# Minibinder variants against ribosome maturation factor RimM

The target is ribosome maturation factor RimM from Monoglobus pectinilyticus.

Target sequence: MKDDLLEIGKIVNTHGIRGEVKIQPWCDEPELFDELEYLFIEGEKYNIVRNRFHKTCQIVQLENVNNIDDAERFKNKIVYINRDALELPEGRYYIADIEGLTVKEQNGRILGVVDEIIKTGSNDVYSLKDTFNKKPVLIPVIEGVVLETNIDGGYIVVKLPKGLIDD

Starting binder: RSLSRRPDGRPYLFIRGPRPYDDGEAALDQLLADARRNFPDLSPRLMRRMEEQFAPYREMRREEAERRRAQ

A model of the two together, with the target as the first chain:
Amino acid sequence: MKDDLLEIGKIVNTHGIRGEVKIQPWCDEPELFDELEYLFIEGEKYNIVRNRFHKTCQIVQLENVNNIDDAERFKNKIVYINRDALELPEGRYYIADIEGLTVKEQNGRILGVVDEIIKTGSNDVYSLKDTFNKKPVLIPVIEGVVLETNIDGGYIVVKLPKGLIDD
Amino acid sequence: RSLSRRPDGRPYLFIRGPRPYDDGEAALDQLLADARRNFPDLSPRLMRRMEEQFAPYREMRREEAERRRAQ
Repeated sequence: MKDDLLEIGKIVNTHGIRGEVKIQPWCDEPELFDELEYLFIEGEKYNIVRNRFHKTCQIVQLENVNNIDDAERFKNKIVYINRDALELPEGRYYIADIEGLTVKEQNGRILGVVDEIIKTGSNDVYSLKDTFNKKPVLIPVIEGVVLETNIDGGYIVVKLPKGLIDD
Repeated sequence: RSLSRRPDGRPYLFIRGPRPYDDGEAALDQLLADARRNFPDLSPRLMRRMEEQFAPYREMRREEAERRRAQ
């Protein structure tokens, strides 16, 4: 378990004359970023002096980035954090932690591996690869279907309706 | 491999795990309706696959609700 840097957004522009950067966040709950004390750009750590959400972006003042010329160097760069830099609310997971997990039934039967996550605006859907018949299997992420998510164990336990796979 | 997208086209960093719902059949209907509304560019093939694969889940959830009422 080595440097698990997660992409959290992209610097899309500078802001103001004091070297602030405008970060487009890659999450639905950007207020979670208000708690960040630092971030990484190109592998280097930068402490956050000020952070506020405005319209669709976070406006961030980085320590020692104090003028427009300094800030311009970061334009179009991806912003990263360590996975433990945020305290996620219960029931939230990083997409990076869910992709690649093995999905199995309660009896231990392996169904496949999470390939991608389909966002709907309400409950999400996992699309599995490496399935028995090589066709994607879709898992609605609702209570009673996704029973357990164990990131450290590398698996998700689900309950399937009769006949979905075992006809 | 595409990143998951918000309705405004931006990538998602987080997902939500399962949430409680009083009626699992309604949750599936809401999921499909929201997908059509919020992501009109979703592949028609993907939408059909969701509809086909989720029909058995509706049945399972309906049976569970009937069992709970009978208890």

All structures here are computer models, and every effect on binding is predicted by scoring them, not measured.

## Round 1: L13W/A35T

L13W/A35T leaves predicted binding essentially unchanged. In the binder's first loop, tryptophan keeps leucine's contacts with target I8 and C27, trades F33 and Y94 for L86, and loses a backbone hydrogen bond to W26. In helix 1, threonine only grazes target T120, where alanine sits snugly. The start remains the running best.

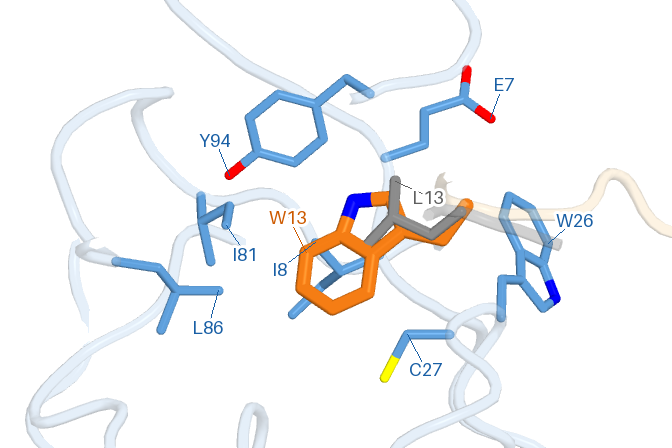
L13W near target I8, C27 and L86, with the old side chain gray, the new one orange and target residues blue. Each close-up shows one of several predicted models, with close polar atoms joined by dashes; a bond that most other predictions lack is treated as absent in the text.

## Round 2: F14L/A35E

With F14L/A35E, predicted binding is again unchanged. On the binder's strand, leucine retains target C27, L88 and Y94, gives up L32 and L86, and picks up R92, suggesting that a smaller hydrophobic residue can serve here. Binder E35 makes only glancing contact with target I118, K119 and T120.

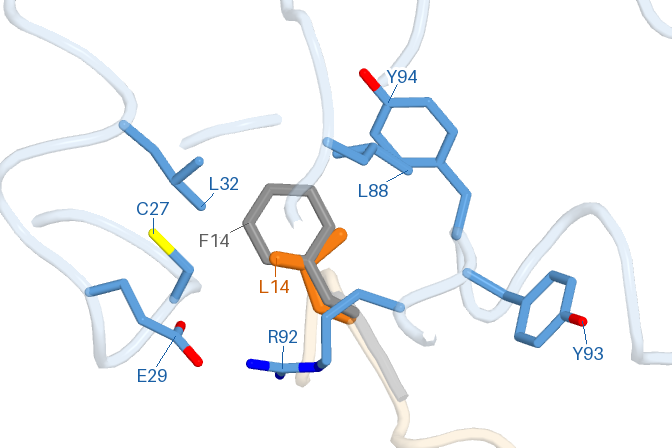
F14L among target C27, L32, L88 and Y94.

## Round 3: L13K/L28F

L13K/L28F is predicted to destabilize the complex. Lysine keeps a backbone hydrogen bond to target I95 but sheds leucine's contacts with I8, C27, F33 and Y94. In helix 1, phenylalanine holds target P140 and adds I142. The lost nonpolar packing is the likelier cause, though neither mutation is tested alone.

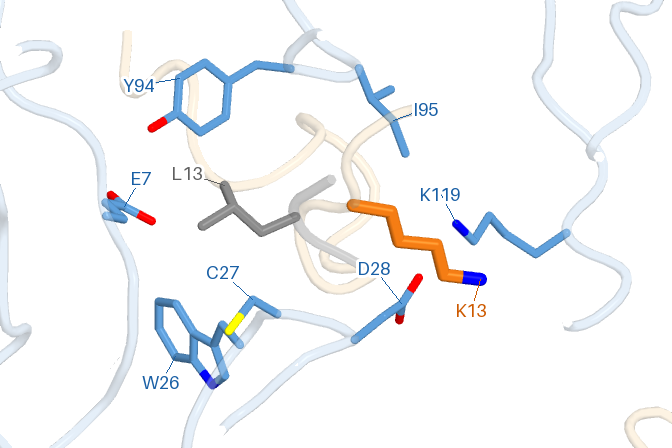
L13K beside target W26, C27, Y94 and I95.

## Round 4: P18K/L46M

P18K/L46M brings neither a predicted gain nor a loss. The binder's loop proline rests against target V141, I142, E143 and V146, whereas lysine merely brushes R92. In helix 2, methionine keeps target I118 and also reaches L138, which may offset the missing proline contacts.

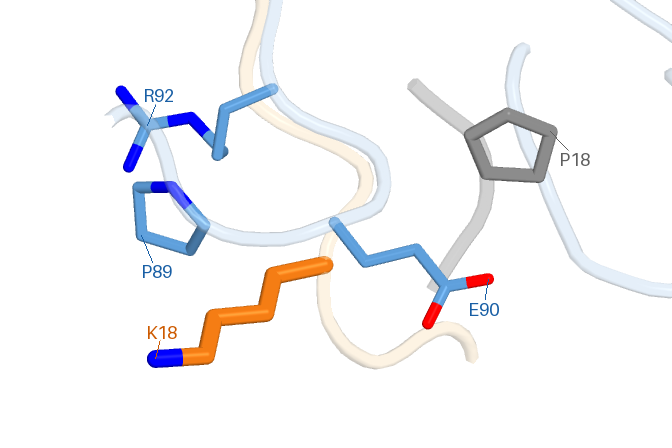
P18K near target P89, E90 and R92, with the old binder laid onto the new pose.

## Round 5: I15W/R61N

By the score, I15W/R61N is level with the running best. On the strand, tryptophan preserves isoleucine's contacts with target Y93, I95, I98, I117 and Y126, adding V141 and a hydrogen bond to D124. In helix 2, asparagine loses arginine's hydrogen bond to the target E143 backbone. These changes may cancel, or both may matter little.

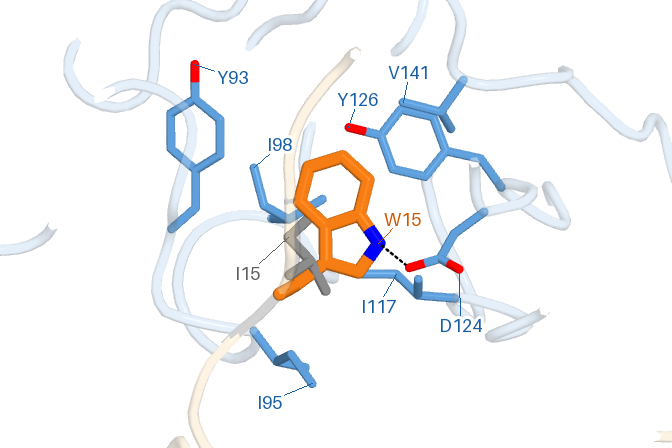
I15W among target Y93, I95, D124 and Y126.

## Round 6: R10M/R16F

Predicted binding holds steady with R10M/R16F. Methionine in the first loop keeps target Q24 and adds W26. On the strand, phenylalanine still lies against target R92 but forfeits arginine's salt bridge to target E29. Removing a positive charge beside target R92 plausibly compensates.

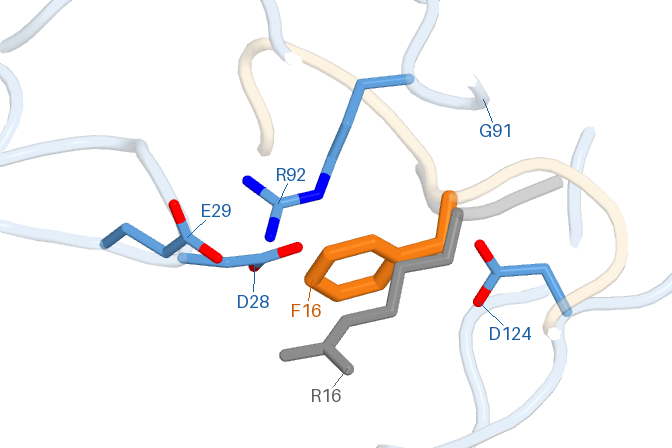
R16F with target E29, R92 and D124.

## Round 7: R1A/I15A

R1A/I15A gives a large predicted gain and becomes the running best. Binder position 1 has no persistent target contact before or after. Binder A15 keeps the backbone hydrogen bond to target Y93 while losing isoleucine's packing against Y93, I95, I98, I117 and Y126. The contacts do not explain the gain, and neither mutation can be credited alone.

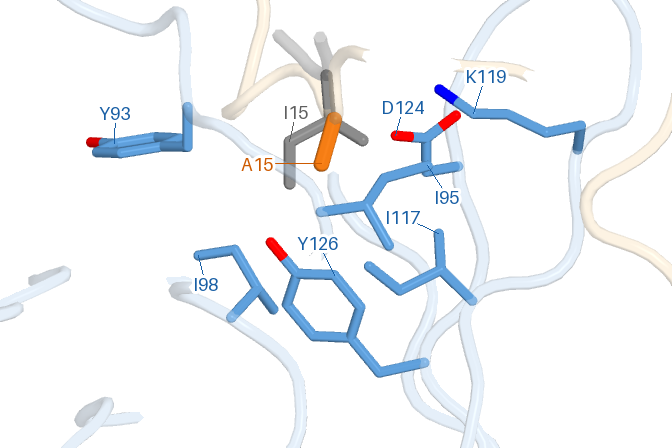
I15A facing target Y93, I95, I98, I117 and Y126.

## Round 8: R16E/L31Y

R16E/L31Y reduces predicted binding. Glutamate forms a salt bridge with target R92 in place of arginine's with E29. In helix 1, tyrosine keeps target N123 and V125 but loses T120, while binder L28 and D34 lose target P140 and S122, respectively. The bulky ring may unsettle the helix enough to outweigh the new charge pairing.

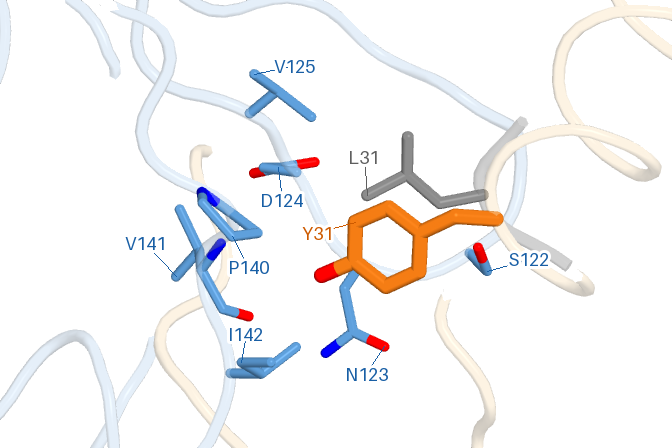
L31Y near target S122, N123, V125 and P140.

## Round 9: F14G/P18V

F14G/P18V causes a large predicted loss. Glycine preserves a backbone hydrogen bond to target K119 but has no side chain to cover C27, L32, L88 and Y94. Valine retains most of proline's contacts, missing only target V141. The vacated hydrophobic patch and a more flexible strand are the likelier explanation.

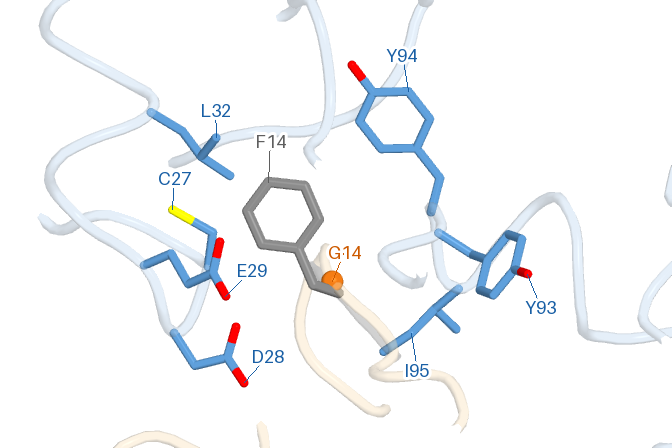
F14G beside target C27, L32 and Y94.

## Round 10: R10A/A15I

R10A/A15I is inferior by the score. Binder A10 still touches target W26 but loses Q24 and arginine's hydrogen bond to the P25 backbone. Isoleucine recovers its earlier hydrophobic contacts, yet the pair fares worse. This fits a preference for alanine at binder position 15, although losing the arginine could also be responsible.

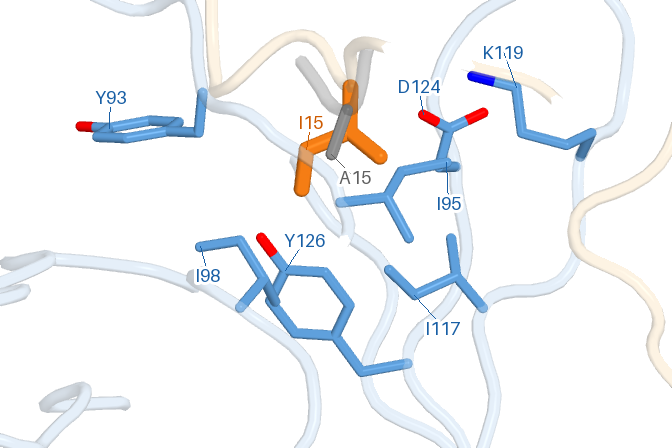
A15I among target Y93, I95, I98, I117 and Y126.

## Round 11: R16D/R61L

Predicted binding is improved by R16D/R61L, and both mutations join the running best. Aspartate gives up the salt bridge to target E29 but turns a like-charge encounter with R92 into an attraction. Leucine loses the hydrogen bond to target E143 and only skims that loop, while binder F54 gains target I139. Better charge matching is a plausible contributor.

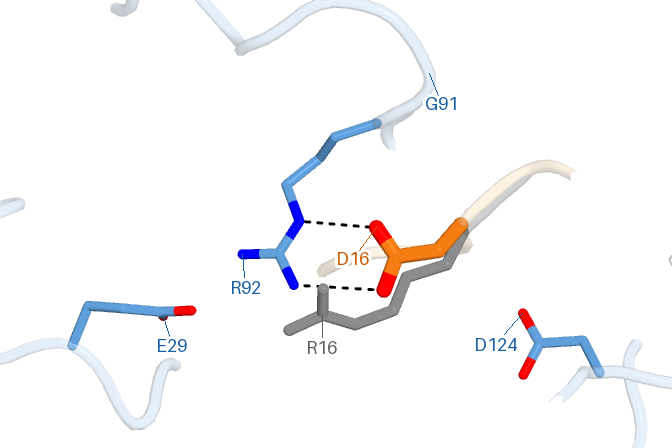
R16D with target E29, G91, R92 and D124.

## Round 12: L31T/N38Q

L31T/N38Q makes no appreciable difference to predicted binding. Threonine hydrogen-bonds to target N123 but abandons leucine's contacts with T120, V125, P140 and I142. Farther along helix 1, glutamine leans on target T120 instead of bonding to its backbone. New backbone hydrogen bonds from binder L3 and A27 may make up the difference.

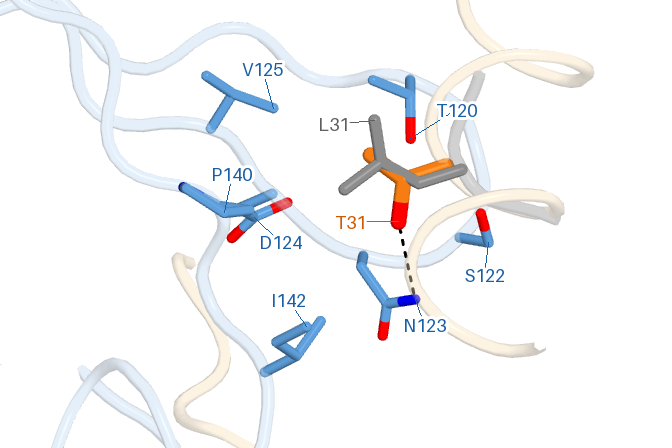
L31T near target T120, N123, V125 and P140.

## Round 13: Y21T/F39R

Y21T/F39R is predicted to stabilize the complex and is carried forward. Both mutations lie in binder loops. Threonine makes a backbone hydrogen bond with target E143, which tyrosine hardly reaches. Arginine replaces phenylalanine's packing against target K119 and T120 with a hydrogen bond to the K119 backbone. Binder D16 also gains a salt bridge to target K119, so several polar contacts may contribute.

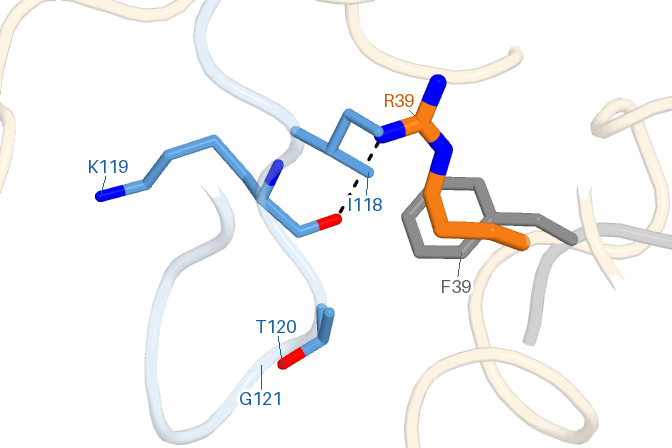
F39R alongside target I118, K119, T120 and G121.

## Round 14: D16R/L42H

D16R/L42H produces a predicted loss. Arginine removes the salt bridges to target R92 and K119 and puts positive charge back beside R92. In the loop between the binder's helices, histidine loses leucine's contact with target I118 and finds no lasting replacement. Either change could account for the result.

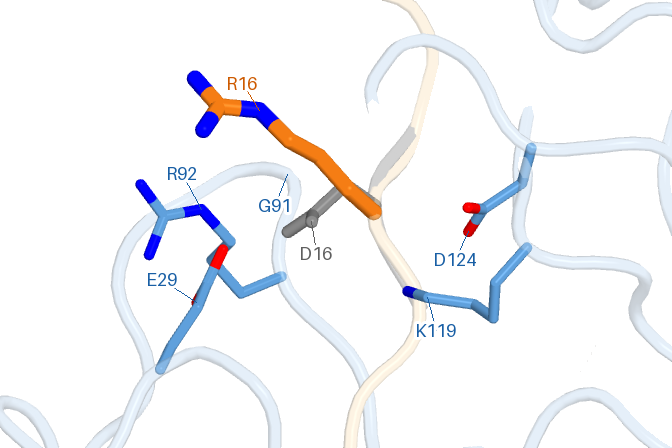
D16R near target E29, R92, K119 and D124.

## Round 15: L13Y/A15K

Predicted binding is reduced with L13Y/A15K. Tyrosine leaves target W26 and Y94 for E7. Lysine extends well beyond alanine, touching target I98 and I117, hydrogen-bonding to Y126 and forming a salt bridge with D124. Meanwhile, binder D16 loses its bridge to target K119. Placing a charge among hydrophobic residues may cost more than the new contacts return.

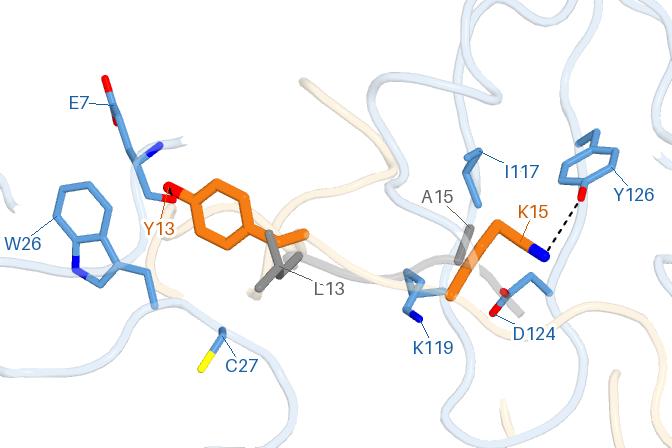
A15K and L13Y with target E7, W26, D124 and Y126.

## Round 16: P11G/P56A

By the score, P11G/P56A is inferior to the running best. Glycine exchanges proline's packing against target W26 for a backbone hydrogen bond with D28, and nearby binder R6 and R10 lose contacts. In helix 2, alanine still meets target P161, so a loosened first loop seems the more likely cause.

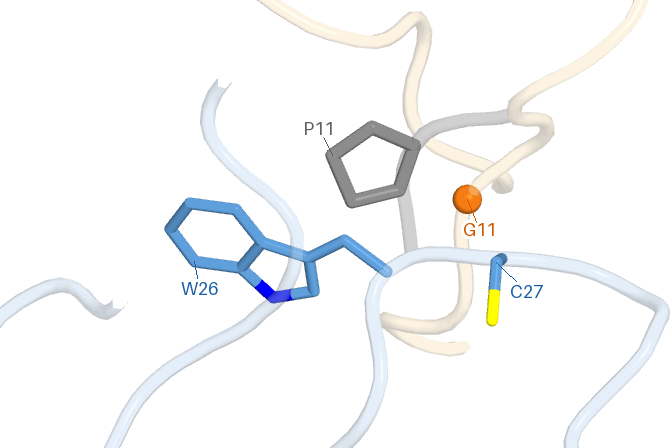
P11G beside target W26 and C27.

## Final design: R1A/I15A/R16D/Y21T/F39R/R61L

The overall best combines the mutations of rounds 7, 11 and 13, and its predicted binding is greatly improved over the start.

Final sequence: ASLSRRPDGRPYLFADGPRPTDDGEAALDQLLADARRNRPDLSPRLMRRMEEQFAPYREMLREEAERRRAQ

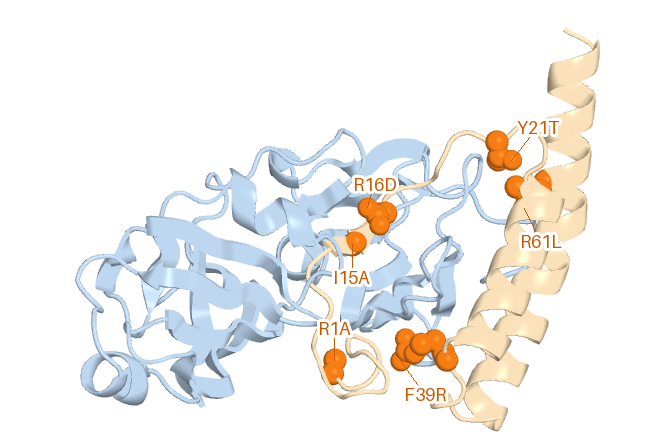
The whole final complex, with the target pale blue, the binder pale orange and side chains that differ from the start as orange spheres.

## What the predictions favor for RimM

The predictions favor a binder whose residues 13, 15 and 17 pair, backbone to backbone, with target I95, Y93 and G91. Along this stretch, the favored side chains are leucine at 13, a hydrophobic residue such as phenylalanine or leucine at 14, a small alanine at 15, and aspartate at 16, facing target R92 and K119. Because mutations come in pairs, each preference is an inference.

The helices supply a hydrophobic face: binder L28, L31, M50, F54 and Y57 together cover target V125, L138, P140, I142 and P161. In the loops, the best model keeps binder P11 against target W26 and binder L42 against target I118, with polar residues at binder positions 21 and 39.

Binder changes to avoid, each part of a predicted loss, include glycine at 11 or 14, lysine or tyrosine at 13, lysine at 15, a return to arginine at 16, tyrosine at 31 and histidine at 42. Extra contacts alone are a poor guide: larger residues at binder position 15 touch more of the target, yet the predictions favor designs with alanine there.